Scientist: The target is a two-component system response regulator from Spirochaetota: MIRGLIVDDAAIMRLRLREILEPRYEIVAEAGDGNEAIEMYDRYKPDFITLDISMPNTNGMEALEILMQRTPPPRIIIVSAVGQQRLVIKALQGGAKDFVIKPFESPRVLKAVERVMSNGTNPG

The starting antibody Fv, numbered sequentially along each chain, is: VH: QVQLVQSGAEVQKPGASVKVSCKASGYTFTDLLVNWVRQATGQGLEWMGWMYAKNGPTGYAQKFQGRVTLTRNTSISTAYMELTSLRSEDTAVYYCATQIVTKDDVEYSFGYWGQGTLVTVSS VL: DIQLTQSPSSLSASVGDSVTITCRASQGISNDLAWYQQRPGKVPEVLIYAASSLQSGVPSRFSGSGSGTDFTLTISSLQPEDVATYYCQKEDDWPLTFGQGTRLEIK

Structure prediction before any mutation:
């Protein structure tokens, strides 16, 4: 029913996110970098995106900027590493709706998607 | 010049919950990263967590994970801290304090503080 | 989580003295450390950020130094209004932990 896109350059991370999310959500595509993420978004029009900004080679912040120019902009959850608090805040300022920090746990990921899909109009 | 005005003192029994409000003025509320800090009588400052007012994401200190919830209502420029399953060691003054998020930066330190809200937990 | 330990826990000094308070982080935090002053009955106020940058409006008798794990707040020419508890805070990443505090009295 609700359709997701997973963006991370590490196949093991994409697999873990898929395992967490697939019991409740349809994962319609995966992407290994920001350029592929934009292509997959435009092709599949997912309801939400998990977007890794923790790896220097993902160009995830550029992808965020580009995706947020779409009408309507997609619902994006940032995936980040420890030590990146300022980058996380900048992504949220730029329109991302929530974030999770690696290593992540299933309940936190599921809560982030649930919150983002409810439009944040009611505190979760 | 952010001003933060907190709700009044609370007295609660063990096992109850408390919700403290923090109304901001003098700045754009959605540019505030609101932190909550508590201080037991005669004790030090203890960071509890943060909430970004623009879109509501939060982070909590491990000690409070599962008992604290930080929320906001942007239409009235107000942040909230709810603490559940209260016990006597939760007796403290609770502060809201801000960092400002600008286009280019996030302030390093807590530049503006509310006046504090005393929460007393006693049987 | 990174712990901050302040020394001393309390001190007493005379007006005009120079005093030094230290803060030690359990792991390196670069220069991401702030110092706060809390006067009796008042809310905390930032004095120093980024280890050594003086907050606007703070008297120049306050100074901060250090990087990595060892940080120092110095108050030169102590004044009566400097009676307070002083806290360091790490600001590198969450959690934004405070030190346990140092209580300064004037005798």
């Amino acid at each position: 029913m609700i359709r997701g896109l997973i963006v991370d350059d590490a196949a093991i991370m994409r697999l873990r996110l898929r395992e967490i999310l697939e019991p409740r959500y349809e994962i319609v595509a995966e992407a290994g970098d920001g350029n592929e993420a934009i292509e997959m978004y435009d092709r599949y029009k997912p309801d939400f995106i998990t977007l890794d900004i923790s790896m220097p080679n993902t160009n995830g912040m550029e992808a965020l900027e580009i995706l947020m120019q779409r009408t309507p902009p997609p619902r994006i959850i940032i995936v980040s590493a420890v030590g990146q608090q300022r980058l996380v805040i900048k992504a949220l300022q730029g329109g991302a709706k929530d974030f999770v920090i690696k290593p992540f746990e299933s309940p936190r990921v599921l809560k982030a998607v649930e919150r983002v899909m409810s439009n944040g109009t009611n505190p979760g | 010049q952010v001003q933060l005005v907190q709700s009044g003192a609370e007295v609660q029994k063990p096992g109850a919950s408390v919700k403290v409000s923090c109304k901001a003025s003098g700045y754009t509320f959605t540019d505030l990263l609101v932190n909550w800090v508590r201080q037991a009588t005669g004790q030090g400052l203890e960071w509890m967590g943060w909430m970004y007012a623009k879109n509501g994401p939060t982070g909590y200190a491990q000690k409070f994970q599962g008992r604290v919830t930080l929320t906001r209502n942007t239409s009235i420029s107000t942040a909230y801290m709810e603490l559940t399953s209260l016990r006597s060691e939760d007796t403290a003054v609770y502060y809201c304090a801000t960092q400002i998020v600008t286009k280019d930066d996030v302030e390093y330190s807590f530049g503006y503080w509310g006046q504090g809200t005393l929460v007393t937990v006693s049987s | 989580d990174i712990q901050l330990t302040q020394s001393p826990s309390s001190l007493s000094a005379s007006v005009g003295d120079s005093v030094t308070i230290t803060c030690r982080a359990s792991q390196g935090i670069s220069n991401d450390l702030a110092w706060y002053q809390q006067r009796p009955g008042k809310v905390p106020e930032v004095l120093i950020y980024a280890a050594s940058s003086l907050q606007s409006g703070v008297p120049s008798r306050f100074s901060g130094s250090g990087s990595g794990t060892d940080f120092t707040l110095t108050i030169s020419s102590l004044q009566p209004e400097d009676v307070a508890t002083y806290y360091c805070q790490k600001e590198d990443d969450w959690p934004l932990t405070f030190g346990q505090g140092t209580r300064l009295e004037i005798k």

Colleague: All structures and effects of sequence changes here are inferred from computed predictions, not measured.

Scientist: The first mutant has heavy K54W and E107Y. K54 hydrogen-bonds to the backbone of target Q93, and E107 grazes target R86. Tighter or looser predicted binding?

Colleague: Much looser, with no reliable pose. Tryptophan may be unable to replace lysine's long-reaching hydrogen bond, though either bulky ring could be responsible.

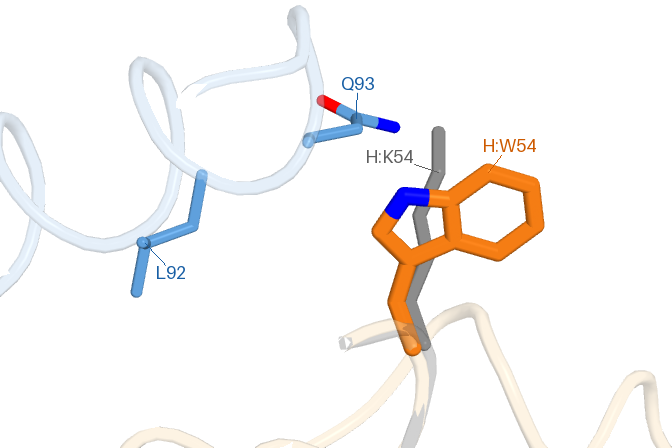
Heavy K54W overlaid on the earlier pose near target L92 and Q93, with the old side chain gray, the new one orange and target residues blue. Only one of the repeated predictions is pictured each time, with dashes for its possible hydrogen bonds; the text goes by what most predictions agree on, which may be fewer bonds.

Scientist: Take heavy K103D with light D93E. K103 only brushes target Q93, while D93 packs against target G83 and hydrogen-bonds to its backbone. A gain or a loss?

Colleague: A predicted gain, and this becomes the baseline. D103 still only brushes Q93. The longer E93 gives up the hydrogen bond but lies against G83 and Q84, and heavy D105 gains a salt bridge to target R86. Removing positive charge from CDR-H3 may suit that arginine, but neither substitution is isolated.

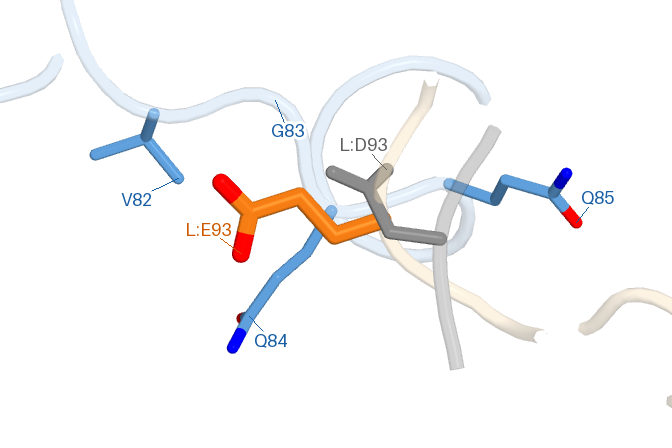
Light D93E beside target V82, G83, Q84 and Q85.

Scientist: Heavy G56 skims target R115, and heavy Q99 hydrogen-bonds to target Q85. Are G56R and Q99N harmful or helpful?

Colleague: Very harmful in the prediction, which cannot place the antibody with confidence. Asparagine may be too short to reach Q85, and the new arginine could repel R115.

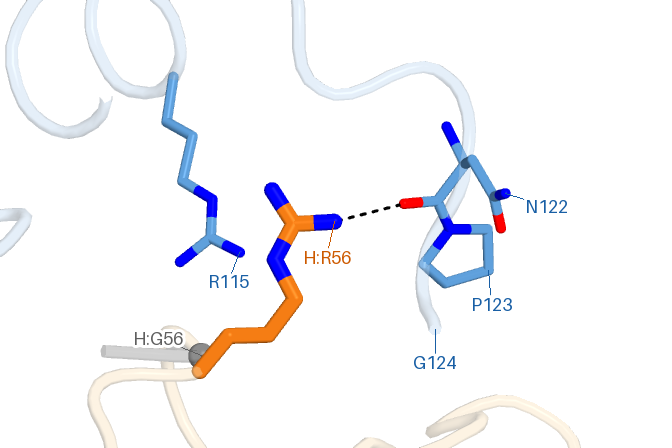
Heavy G56R with target R115, N122, P123 and G124.

Scientist: Is the antibody predicted to bind better with heavy D103Y and light W94S? D103 hardly meets target Q93. W94 rests on target G83, Q85, V88 and I101, with a backbone hydrogen bond to G83.

Colleague: No, it is predicted to bind far worse, without a dependable pose. I suspect serine leaves the surface under the tryptophan ring uncovered, although the tyrosine could contribute.

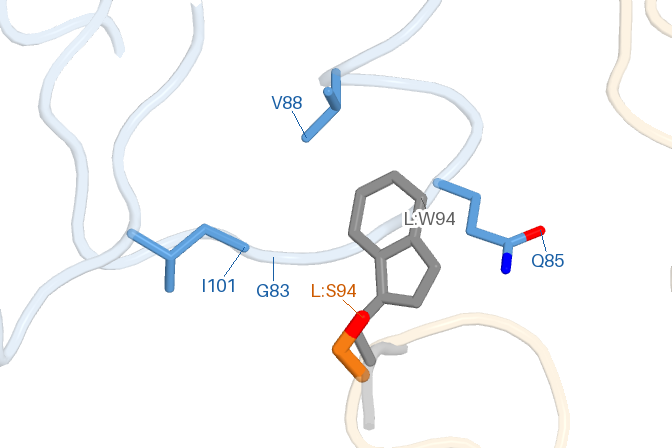
Light W94S overlaid on the earlier pose, with target G83, Q85, V88 and I101.

Scientist: Heavy T58 lightly touches the target's F99 and R108, and heavy Y108 now has no consistent contact. If we make heavy T58A and Y108R, do we lose predicted affinity?

Colleague: No, we gain predicted affinity, so both enter the baseline. A58 still grazes F99. Heavy L33 now packs on target Q85, and heavy V101 on target Q93. Yet the new arginine sits near the like-charged target R86, and heavy D105 loses its salt bridge. The added packing may outweigh that, but the contacts don't really explain the gain.

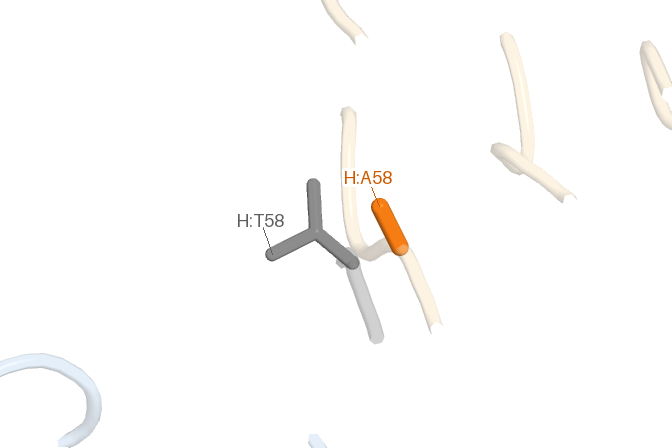
Heavy T58A, with no target residue near enough to draw.

Scientist: Heavy D105 now just brushes target R86, as light L96 does target Q85. Is the mutant with D105E and L96I an improvement or a regression?

Colleague: A predicted regression. E105 has no lasting contact, and I96 still only brushes Q85. Light W94 trades target F99 and I101 for I89, so these conservative substitutions may lower predicted binding by displacing the tryptophan.

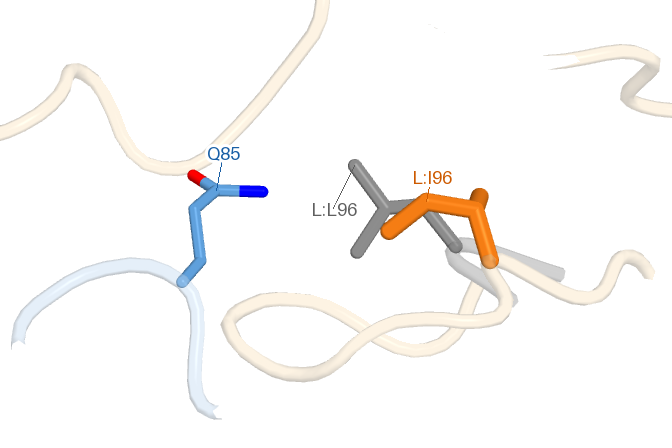
Light L96I next to target Q85.

Scientist: Now light D32E and D92Q. D32 grazes target R86. D92 packs on target Q84 and R86, hydrogen-bonds to the backbone of Q85 and R86, and forms a salt bridge with R86. Is the modelled binding tighter or looser?

Colleague: Looser, as modelled. E32 makes no regular contact, and Q92 only skims G83, Q85 and R86. Light W94 also leaves target F99. The likely cost is losing a short, charged side chain that holds both backbone and arginine.

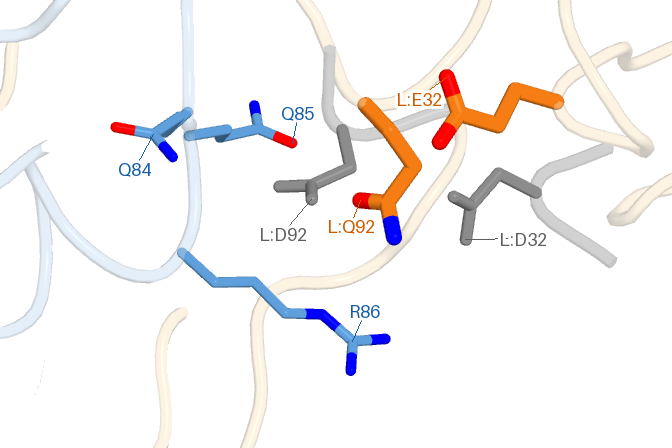
Light D92Q and D32E with target Q84, Q85 and R86.

Scientist: Would heavy P57V and Q99E be a gain or a loss? P57 lies against target L92, F99 and R115, and Q99 hydrogen-bonds to target Q85.

Colleague: A computed gain, giving a new baseline. V57 keeps L92 and F99 and exchanges R115 for D98. E99 retains the Q85 bond, and heavy D105 regains its salt bridge to target R86, though light W94 loses target I101. Valine plausibly suits the hydrophobic patch, while glutamate keeps glutamine's reach and adds negative charge near R86. Either could be responsible.

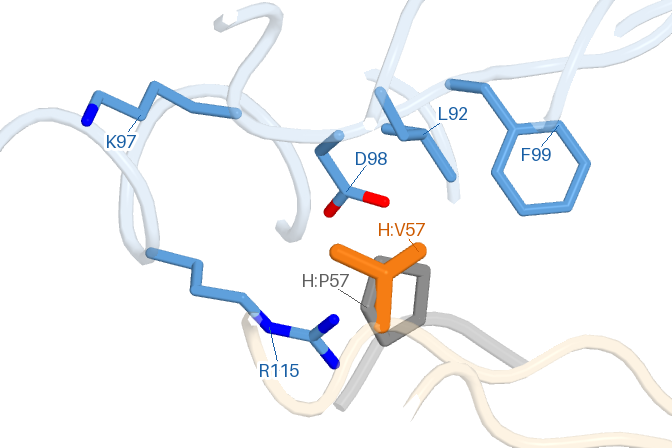
Heavy P57V among target L92, K97, D98, F99 and R115.

Scientist: Heavy N55 sits at the edge of target L92 and A96. Light W94 covers target G83, Q85, V88 and F99, and hydrogen-bonds to G83 and Q85. Are N55S and W94F harmful or helpful?

Colleague: Harmful to the predicted complex. S55 just grazes L92, and F94 sits on Q85, R86 and I89 instead, without those hydrogen bonds. Heavy E99 swaps its Q85 bond for a salt bridge to R86, and heavy W50 bonds to Q85. Phenylalanine, smaller and lacking the ring NH, apparently cannot hold tryptophan's place.

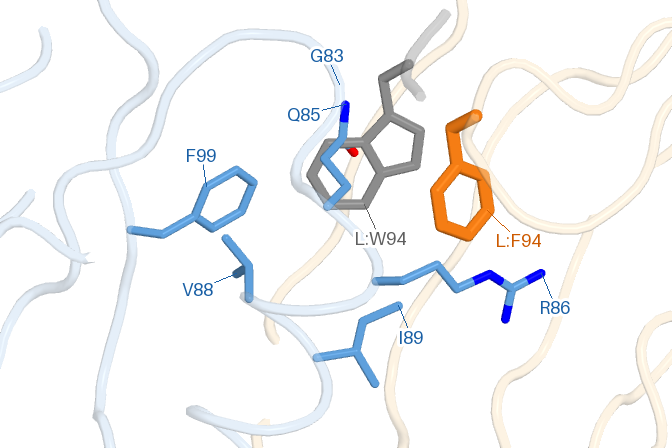
Light W94F with target G83, Q85, R86, V88, I89 and F99.

Scientist: Heavy T102 has a backbone hydrogen bond to target Q93, and heavy E107 brushes target Q85. Is predicted binding better with T102A and E107D?

Colleague: No, the prediction is far worse. A102 loses the bond and D107 has no stable contact. Heavy L33 and E99 let go of Q85, and heavy Y52 of target I89. Alanine has the same backbone atoms, so the cause may be a change in CDR-H3 shape from either substitution.

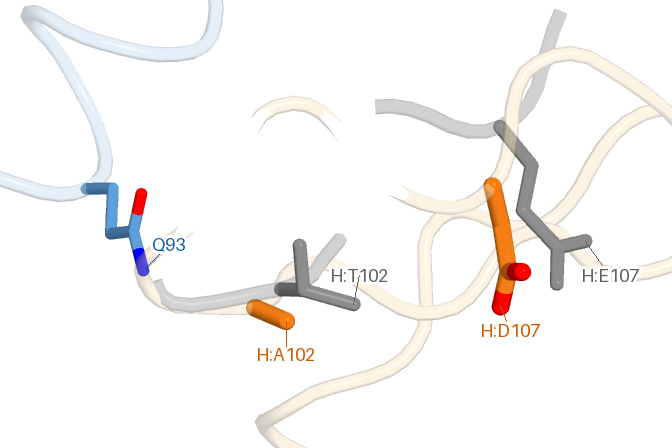
Heavy T102A and E107D with target Q93.

Scientist: If we pair light D32E with W94S, do we lose computed affinity? D32 grazes target R86, and W94 spans target G83, Q85, V88 and F99.

Colleague: Yes, predicted affinity falls sharply, and no trustworthy pose emerges. Both mutants containing W94S behave this way, whereas the earlier one with D32E kept a pose. That points toward the missing ring.

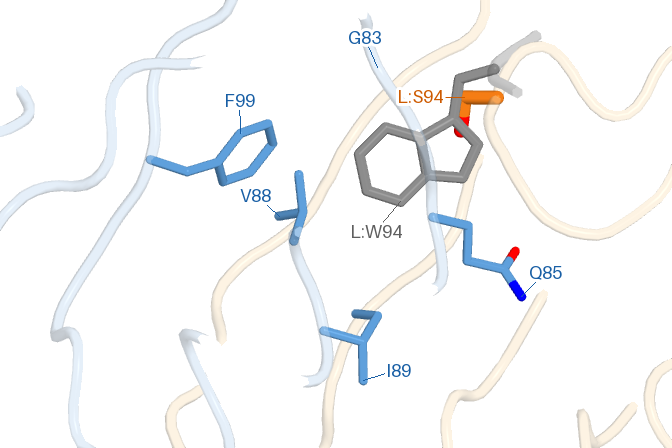
Light W94S overlaid on the earlier pose, with target G83, Q85, V88, I89 and F99.

Scientist: Consider heavy K54Y with light D92L. K54 bonds to the backbone of target Q93, and D92 holds target Q85 and R86. An improvement or a regression?

Colleague: A large predicted regression, with the placement uncertain. Leucine can offer neither side-chain hydrogen bonds nor a salt bridge, and tyrosine may miss the backbone that lysine reaches. Either could account for it.

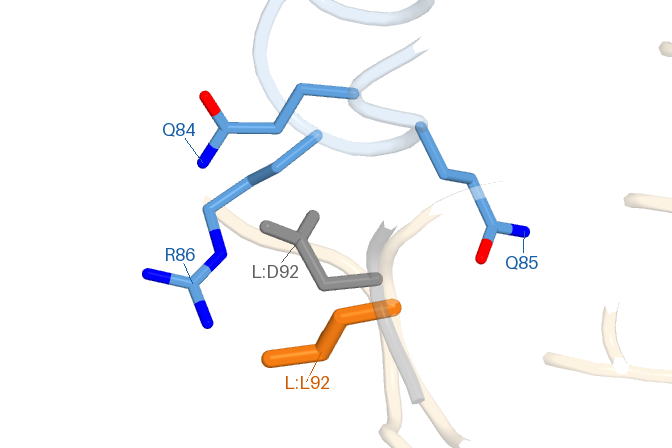
Light D92L beside target Q84, Q85 and R86.

Scientist: Heavy N55 skims target L92 and A96, while heavy V101 packs against target I89 and Q93. Tighter or looser predicted binding after N55V and V101Q?

Colleague: Much looser in the model. V55 gains packing on L92 and target K97, but Q101 leaves I89 and hardly meets Q93. Heavy Y52 also loses I89, and heavy E99 again turns from target Q85 to R86. A polar amide probably suits the isoleucine less well than valine does.

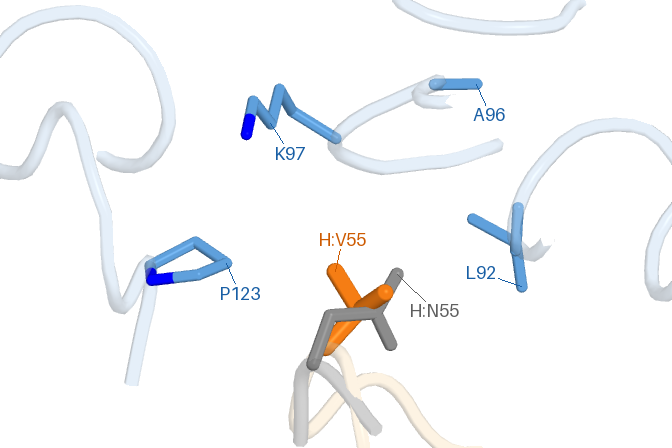
Heavy N55V with target L92, A96, K97 and P123.

Scientist: Would heavy N55D with light L96F be a gain or a loss? N55 has those light touches on target L92 and A96, and L96 grazes target Q85.

Colleague: A large predicted loss. D55 forms a salt bridge with target K97 and a backbone hydrogen bond to target R115, and F96 brushes target I89. But the pose shifts, taking heavy W50 and Y52 off I89. The new bonds seemingly cannot repay that packing, and either substitution might drive the shift.

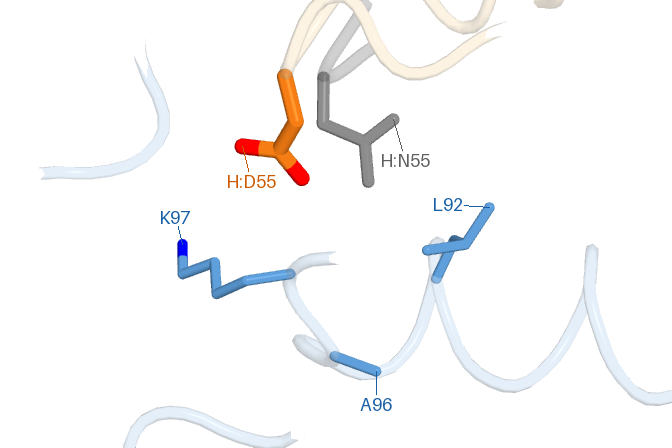
Heavy N55D near target L92, A96 and K97.

Scientist: Heavy E99 hydrogen-bonds to target Q85, and heavy D105 pairs with target R86. Are E99Y and D105S harmful or helpful?

Colleague: Very harmful, by prediction. Y99 finds no steady partner, and S105 only brushes R86. The antibody moves, and heavy Y52 and V101 lose target I89. Removing both acids probably takes away polar anchors that position the hydrophobic contacts.

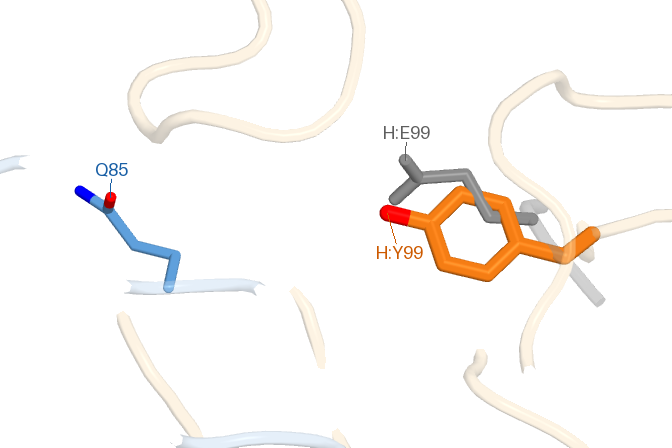
Heavy E99Y beside target Q85.

Scientist: Is the antibody expected to bind better with heavy Y52D and T102I? Y52 lies across target I89, L92 and Q93, and T102's backbone bonds to Q93.

Colleague: No, far worse as computed, with no convincing pose. Aspartate would put a small charged group where a ring covered hydrophobic helix residues. Isoleucine might also disturb CDR-H3.

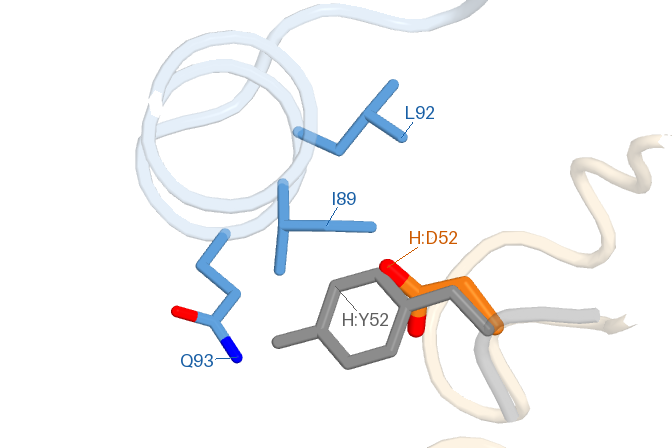
Heavy Y52D with target I89, L92 and Q93.

Scientist: Heavy V57 packs on target L92, D98 and F99, and light D92 holds the Q85 and R86 backbone and R86's charge. If we make V57I and D92E, do we lose modelled affinity?

Colleague: Yes, predicted affinity drops steeply, and no pose is reliable. Each substitution adds just one carbon. Glutamate keeps the charge but may overshoot the backbone, or isoleucine may crowd its patch.

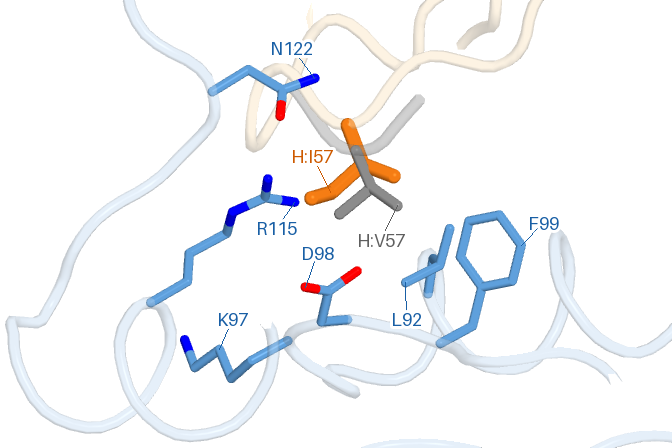
Heavy V57I among target L92, K97, D98, F99, R115 and N122.

Scientist: Which design is best overall?

Colleague: The baseline carrying heavy P57V, T58A, Q99E, K103D and Y108R with light D93E. It has a confidently modelled interface and is predicted to bind far better than the start: VH: QVQLVQSGAEVQKPGASVKVSCKASGYTFTDLLVNWVRQATGQGLEWMGWMYAKNGVAGYAQKFQGRVTLTRNTSISTAYMELTSLRSEDTAVYYCATEIVTDDDVERSFGYWGQGTLVTVSS VL: DIQLTQSPSSLSASVGDSVTITCRASQGISNDLAWYQQRPGKVPEVLIYAASSLQSGVPSRFSGSGSGTDFTLTISSLQPEDVATYYCQKEDEWPLTFGQGTRLEIK

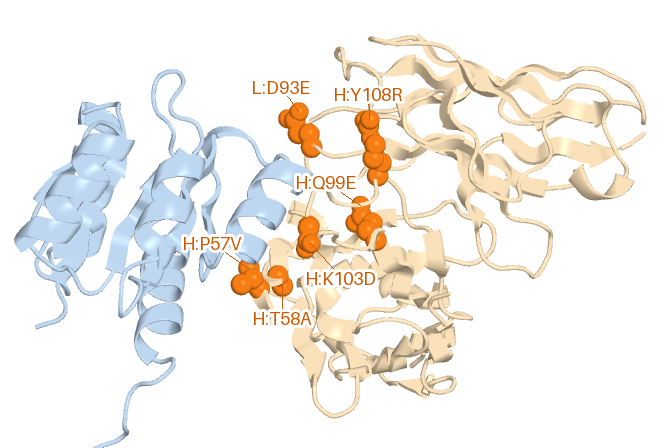
The final complex, with the target pale blue, the antibody pale orange and side chains that differ from the start as orange spheres.

Scientist: What does this target want from a binder?

Colleague: The predictions favor hydrophobic cover over target V88, I89, L92 and F99. That comes from aromatic rings at heavy W50 and Y52 and light W94, and from aliphatic side chains at heavy L33, V57, V101 and V106.

Around it, they favor polar groups of the right reach: light D92 on the backbone of target Q85 and R86, light D92 and heavy D105 for R86's charge, and heavy E99 for Q85. Heavy K54 and the backbone of heavy T102 hold target Q93.

They disfavor shrinking light W94, lengthening or neutralizing light D92, putting rings at heavy 54, making heavy 52 or 101 more polar, and gaining edge contacts at the expense of packing on I89. Since substitutions always came in pairs, each single-position preference remains an inference.